Researcher: The target is bacterial ribosomal RNA large subunit methyltransferase E: MPKPFQIHDPYFIKAKKMGYRARSAFKLLELQERYNLIKPNMNVLDVGAAPGSFLQVIAKIVGQKGKVVGIDIQKIDPNFGYPNIFLLQESIFEYEKICDFLENIGISNKSPDENPEFDLITSDIAPATTGMTGVDQYKSVELNLAILEVAKAFLKKDATLVLKVFVGEDVNDLIVPIKQHFKKLSRFKPKACRDRSFEEYFICQGKK

The starting design is a 79-residue minibinder: MAEELNLSDAQLEAILAEARQRGAENGLEDITITITPEPDSDPDGPTYYVKVEAPNDEDDFEDSYSFAVKPPSDDDDDQ

In silico complex, binder last:
Amino acid sequence: MPKPFQIHDPYFIKAKKMGYRARSAFKLLELQERYNLIKPNMNVLDVGAAPGSFLQVIAKIVGQKGKVVGIDIQKIDPNFGYPNIFLLQESIFEYEKICDFLENIGISNKSPDENPEFDLITSDIAPATTGMTGVDQYKSVELNLAILEVAKAFLKKDATLVLKVFVGEDVNDLIVPIKQHFKKLSRFKPKACRDRSFEEYFICQGKK
Amino acid sequence: MAEELNLSDAQLEAILAEARQRGAENGLEDITITITPEPDSDPDGPTYYVKVEAPNDEDDFEDSYSFAVKPPSDDDDDQ
């Protein structure tokens, strides 16, 4: 007989009370306080956006002039109350479909010498949890490498990429290409993360 | 130093020990540790942000690890 989980997670209760779709909103709010990631009028891509808690935080700060894009394999309830949120239900691995969608909303994909359109890319993406730690950690690296390919094409020079990472033995397969494309890596474990998770956030600053 | 952060010596050493352990787990060596109090107090007591950073390498790549901590209870020195 499995033990029941404790349902009284204070961040889960607080999220519902404050109108956030998930507790992960508080992870982004903590990152925002520490790193000042989100500013008015930014164009922001959020990967792994379902159910939309990061999008809620981002849209409130960027205001109506920025474009806020959410990508997830799961459908996201579009009722945010902001006209500048654009949603794509698609896998991050479907690079050409992502490029086509972004072009249709006025975000151009150009060669590396062109001017990319995003001021910030965030990701709260996680693999479907298998319970096998090494498998989930490896899948996290694969997902984040796909996001890095999107960042190489669409993230402005000097801009920031934020990744959720399940840290394990394979993490250097992600850190090495991060070092090649960014000037700075700050790894952060938010208070809202469960203490025993391998979850960290990589704040990759100074896109080369 | 501990007095400036409103920490006992035992609390400071516990935070530093955790910072060194987490730095090592993240492959950071020859580290600098920075402790910053959180400006808004939590009802459960103060929170501190701890940054562990390695020296810049020959490519000027900056690498750090940061986390939040509440100091351990200090029944002996919290007077």
């Amino acid at each position: 007989m499995p033990k029941p989980f404790q349902i009284h997670d204070p961040y889960f209760i607080k999220a519902k009370k404050m109108g956030y779709r998930a507790r992960s909103a508080f992870k982004l709010l903590e990152l925002q306080e520490r790193y000042n990631l989100i500013k008015p009028n930014m164009n922001v891509l959020d990967v792994g956006a379902a159910p939309g808690s990061f999008l809620q935080v981002i849209a409130k700060i960027v205001g109506q002039k920025g474009k806020v894009v959410g990508i997830d394999i799961q459908k996201i309830d579009p009722n945010f109350g902001y006209p500048n949120i654009f949603l794509l239900q698609e896998s991050i691995f479907e690079y050409e479909k992502i490029c086509d969608f972004l072009e249709n909303i006025g975000i151009s994909n150009k060669s590396p010498d062109e001017n990319p359109e995003f001021d910030l890319i965030t990701s709260d993406i996680a693999p479907a949890t298998t319970g096998m730690t090494g498998v989930d950690q490896y899948k996290s690296v694969e997902l984040n490498l796909a996001i890095l390919e999107v960042a190489k094409a669409f993230l402005k020079k000097d801009a920031t990429l934020v990744l959720k990472v399940f840290v394990g033995e394979d993490v250097n397969d992600l850190i090495v290409p991060i070092k090649q494309h960014f000037k700075k890596l700050s790894r952060f474990k938010p208070k809202a993360c469960r203490d025993r998770s391998f979850e960290e956030y990589f704040i990759c600053q100074g896109k080369k | 130093m501990a007095e400036e952060l409103n920490l006992s010596d035992a609390q400071l050493e516990a935070i530093l020990a955790e910072a060194r352990q987490r730095g090592a787990e993240n492959g950071l060596e020859d580290i600098t540790i920075t402790i910053t109090p959180e400006p808004d107090s939590d009802p459960d007591g103060p929170t501190y942000y701890v940054k562990v950073e390695a020296p810049n390498d020959e490519d000027d790549f900056e690498d750090s690890y940061s986390f939040a901590v509440k100091p351990p209870s200090d029944d002996d020195d919290d007077q």

How does it sit?

Modeller: Every structure and binding outcome here is predicted rather than measured. The binder's third strand pairs with a target strand, with backbone hydrogen bonds from E62, S64 and S66 to target K183, L185, R187 and K189. Binder F61 rests against target K179 and K183 to L185, while binder Y49 lies against target R34 and F188. Several acidic binder side chains form salt bridges with this largely basic surface.

Researcher: What does D63N do in the third strand?

Modeller: It leaves predicted binding about the same, so the starting design stays the current lead. The neutral amide gives up a salt bridge to target R187 and only grazes L185, and binder N26 loses its backbone hydrogen bond to R187. That bridge appears dispensable.

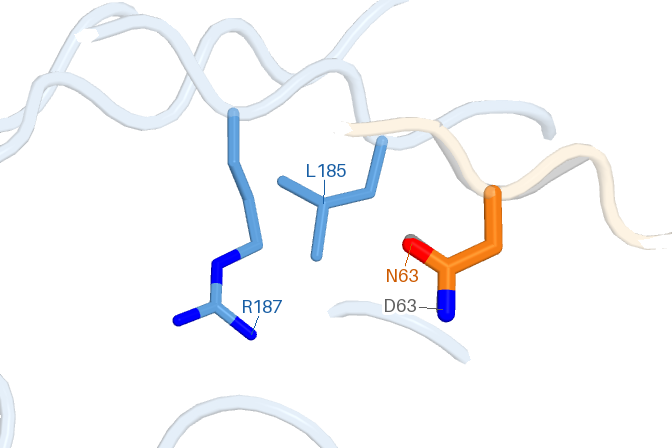
D63N beside target L185 and R187, with the old side chain gray, the new one orange and target residues blue. Here and below, any dashes link polar atoms that lie close in one sampled model; the text goes by what most predictions agree on, which may be fewer bonds.

Researcher: And D60G, in the loop before that strand?

Modeller: That makes a better predicted binder and becomes the current lead. Both residues merely brush target K183, so contacts don't explain the gain. Glycine may permit a loop shape that other residues find strained.

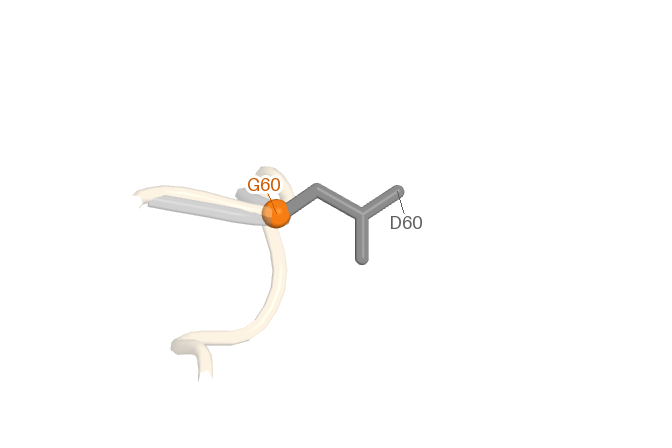
D60G, with no target residue near enough to be drawn.

Researcher: What about F61L next door?

Modeller: It is a much poorer predicted binder and is dropped. Phenylalanine nestles against target K179, F182, K183, K184 and L185; with leucine, the binder cannot be placed reliably. The broad ring probably covers this patch, lysine carbon chains included, better than a smaller, branched group.

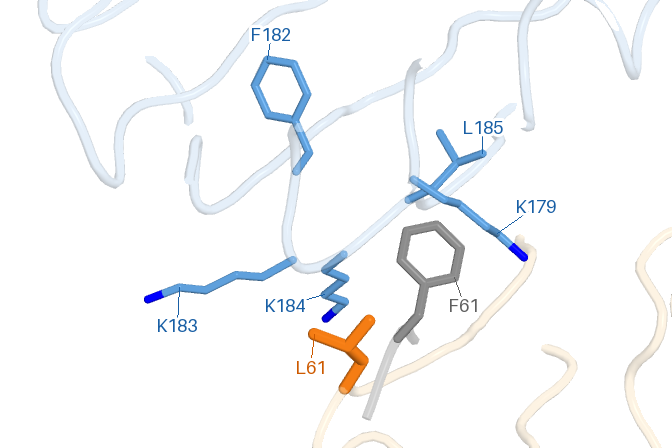
F61L with target K179, F182, K183, K184 and L185.

Researcher: How does G60A fare?

Modeller: Predicted binding is far poorer, so glycine stays. It hardly touches target K183, yet adding a methyl leaves no dependable bound arrangement. Glycine beats both aspartate and alanine, which suggests that backbone freedom matters here more than removing a charge.

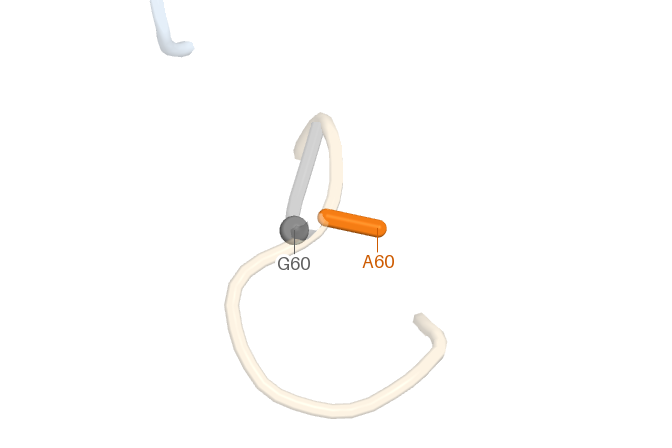
G60A, with no target residue within drawing range.

Researcher: What comes of V52I/A68F, in the second and third strands?

Modeller: The pair gives a better predicted binder, and both are carried forward. Binder position 52 makes no lasting target contact either way. A68 reaches only target K191, whereas F68 spreads across R34, F188, P190 and K191. Binder S64 and Y65 gain hydrogen bonds to target S186 and E200 respectively, while binder S66 stops resting on F188. The added ring is the likelier cause, though this trial doesn't separate the mutations.

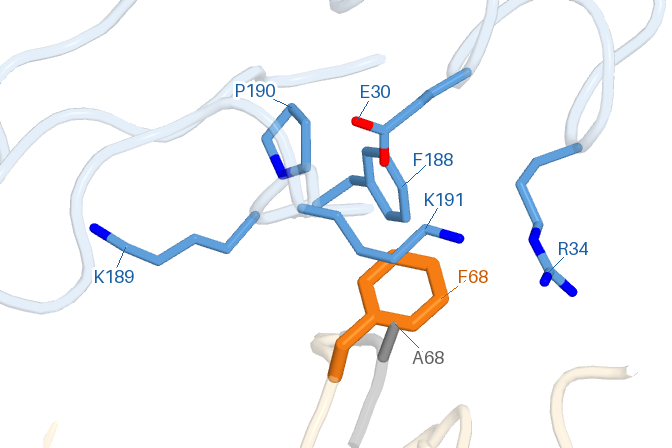
A68F among target E30, R34, F188, K189, P190 and K191.

Researcher: And D57R/E62D/D63N, spanning the loop and third strand?

Modeller: A much poorer predicted binder results, and the current lead stands. R57 loses aspartate's salt bridge to target K179. The shorter D62 keeps the strand pairing but loses the bridge to target K184. N63 again gives up target R187, and binder N26's backbone bond to it also goes. Since D63N alone changed little earlier, suspicion falls on the other two mutations, or on the combined loss of charge pairing.

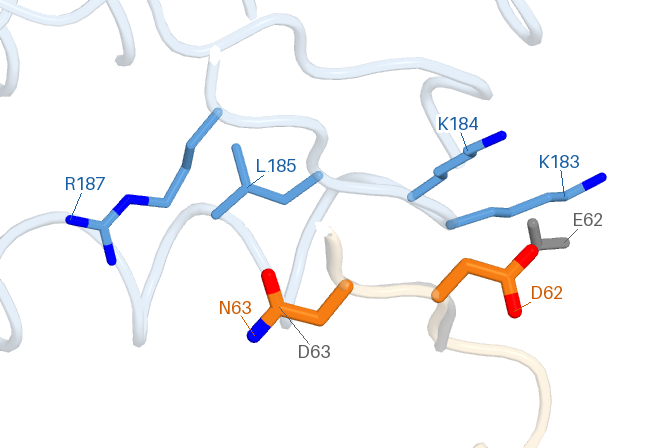
E62D and D63N with target K183, K184, L185 and R187.

Researcher: What happens with Y49R/F61L/F68A?

Modeller: This is a far poorer predicted binder, also discarded. It strips binder Y49, on the second strand, and F68 from the target patch around R34 and F188, and removes the F61 ring as well. No trustworthy placement remains. F61L was already very damaging alone, so the cost of the other two can't be read from this.

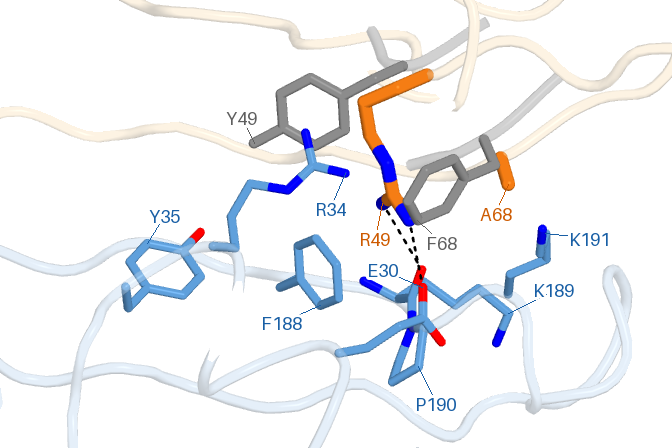
Y49R and F68A near target residues including R34, F188, P190 and K191.

Researcher: How about F67Y in the third strand?

Modeller: Tyrosine makes it a better predicted binder, now the current lead. Either ring only skims target K189, so the contacts offer no explanation for the hydroxyl's benefit.

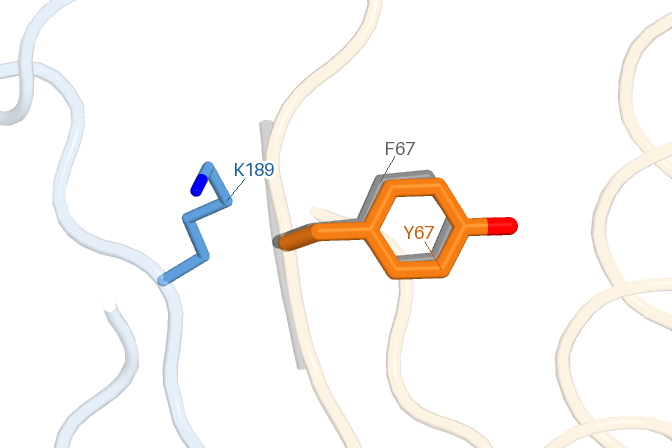
F67Y beside target K189.

Researcher: What does L28Y/E38R/E62D do?

Modeller: The design becomes a much poorer predicted binder, and none of these is kept. In the current lead, loop residue L28 grazes target R187, loop residue E38 forms salt bridges with target R34 and K191, and E62 forms one with target K184. The variant has no reliable bound position. Putting arginine between two positive groups plausibly causes repulsion, but the other mutations may contribute.

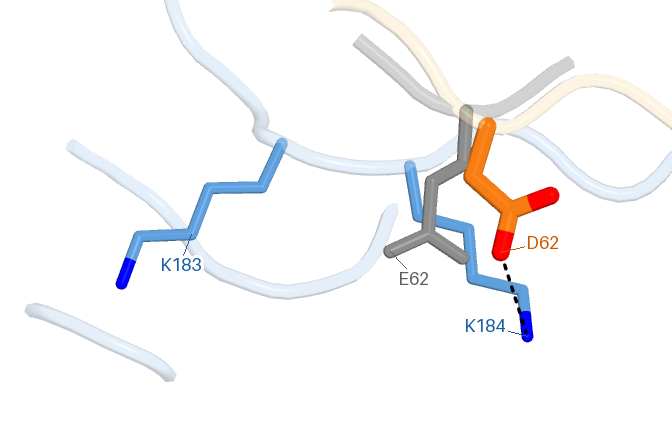
E62D with target K183 and K184.

Researcher: And N26A/D63A/D78Q, in the first helix, third strand and tail?

Modeller: Together they yield a better predicted binder, which takes over as the current lead. A26 gives up asparagine's hydrogen bonds to target R187, and A63 gives up the salt bridge to it. Binder position 78 has no steady contact before or after. Lost contacts don't explain a gain, and no single mutation can be credited, but those polar links to R187 seem unnecessary.

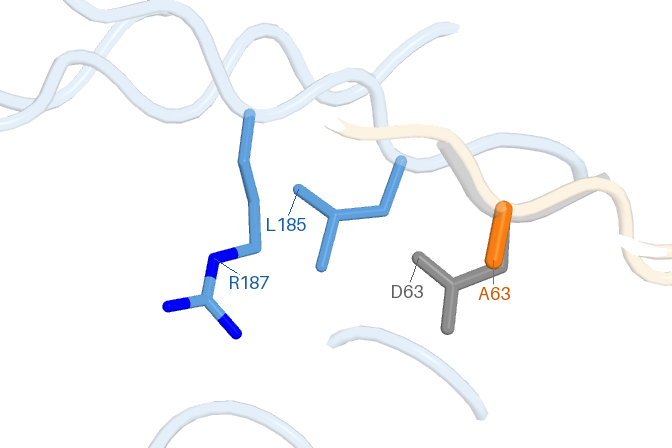
D63A beside target L185 and R187.

Researcher: What about S64I, midway along the third strand?

Modeller: It is a poorer predicted binder, so serine stays. Isoleucine preserves the backbone bonds to target L185 and R187 and adds packing against K184 and S186, but cannot make serine's hydrogen bond to S186. A small polar group seems to suit this spot better than hydrophobic bulk.

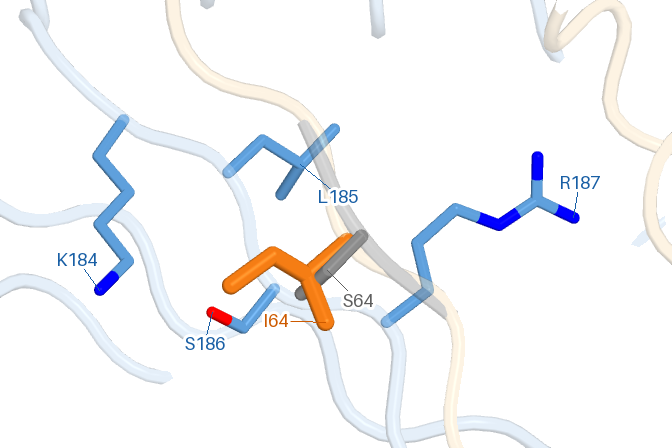
S64I with target K184, L185, S186 and R187.

Researcher: How does S64Y/F68L compare?

Modeller: Predicted binding is much poorer, and the pair is set aside. Like isoleucine, Y64 leans on target K184 and S186 without the hydrogen bond to S186. L68 keeps only target K191, losing R34, F188 and P190. Both losses could matter, in unknown proportions.

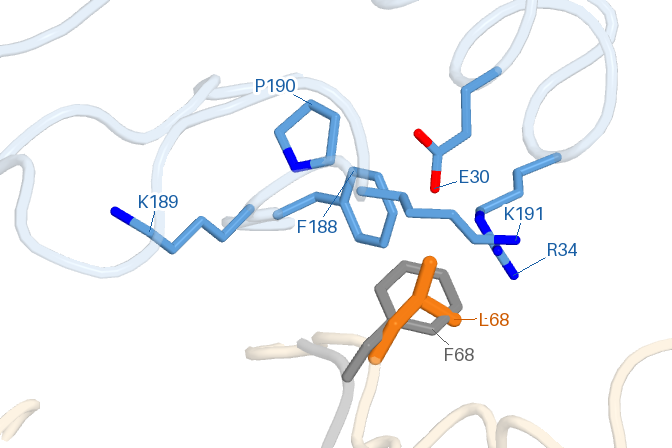
F68L among target E30, R34, F188, K189, P190 and K191.

Researcher: And Y65W, on the same strand?

Modeller: Tryptophan gives a poorer predicted binder, so tyrosine is retained. Both lie against target R187 and E200, leaving the difference unexplained by contacts. The larger ring may simply fit less comfortably.

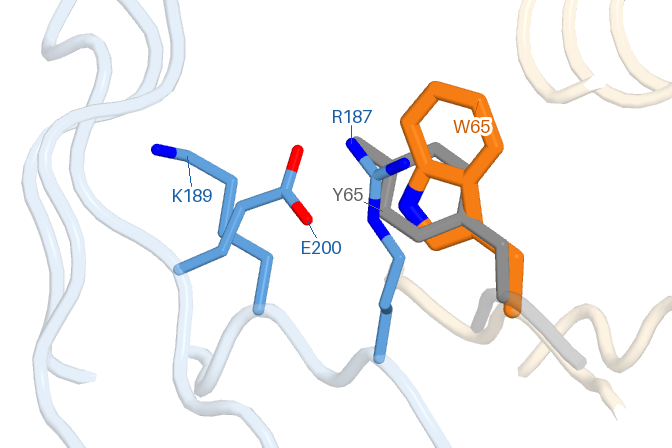
Y65W with target R187, K189 and E200.

Researcher: What does A26F do in the helix?

Modeller: It is an equally good predicted binder, more or less, and the current lead keeps alanine. Where alanine barely reaches target R187, phenylalanine settles against I175, L185 and R187. Binder E38 also gains packing with target K191, and binder D59 a salt bridge to target K179. Extra contacts need not improve a prediction.

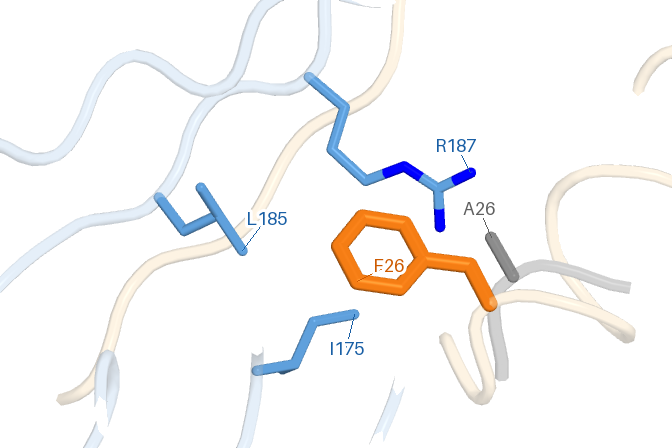
A26F beside target I175, L185 and R187.

Researcher: What about Y49E/E62M/S66I, across the second and third strands?

Modeller: That combination is a far poorer predicted binder and is rejected. E49 trades ring packing on target R34 and F188 for a salt bridge to R34. M62 still lies along target K184 but has no charge to pair with it. I66 adds contact with target F188, while binder F68 loses target P190. The backbone bonds at 62 and 66 survive, which suggests strand pairing alone is insufficient, though the blame can't be assigned to one mutation.

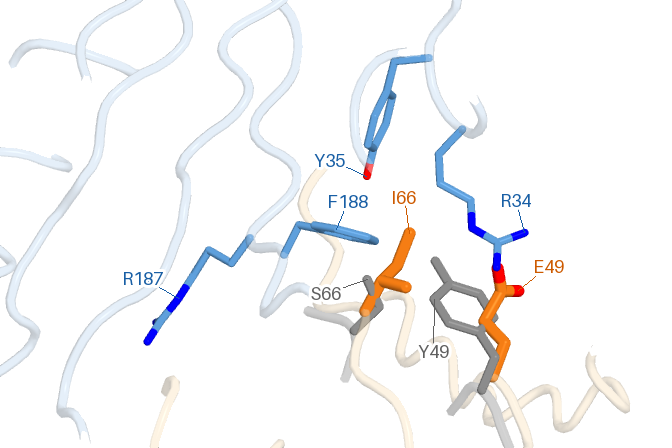
S66I and Y49E with target R34, Y35, R187 and F188.

Researcher: Which design is best overall?

Modeller: The one carrying N26A/V52I/D60G/D63A/F67Y/A68F/D78Q, a far better predicted binder than the start, with a confidently modelled interface. Its sequence is: MAEELNLSDAQLEAILAEARQRGAEAGLEDITITITPEPDSDPDGPTYYVKIEAPNDEDGFEASYSYFVKPPSDDDDQQ

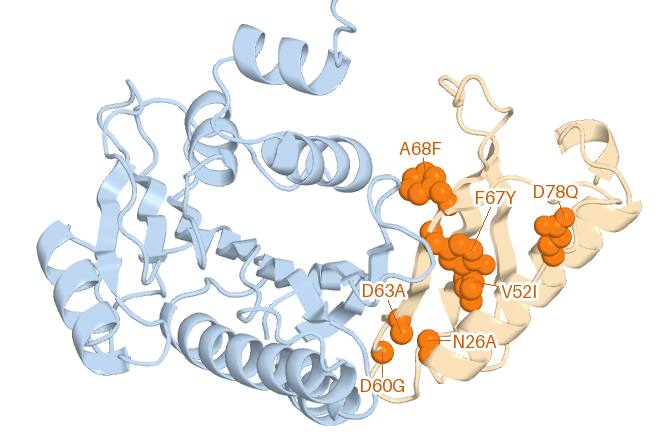
The final complex, with the target pale blue, the binder pale orange and side chains that differ from the start as orange spheres.

Researcher: So what does this target want from a binder?

Modeller: The predictions favor a strand paired with target K183 to K189 through binder positions 62, 64 and 66, with aromatic rings at both ends. Binder F61 covers the patch around target K179 and L185, and binder Y49 and F68 cover the one around target R34 and F188. Between them, serine at 64 is preferred for its apparent fit with target S186, and tyrosine does better than tryptophan at 65. Glycine at 60 and tyrosine at 67 help despite minimal contact.

The favored design also keeps acids opposite the target's basic residues: binder E38 with R34 and K191, D57 with K179, and E62 with K184, although the evidence for these comes only from combined mutations. An acid facing target R187 appears optional. The predictions argue against leucine at 61, alanine at 60 and bulk at 64 and, less directly, against removing the rings at 49 and 68 or shortening, neutralizing or reversing the retained acids.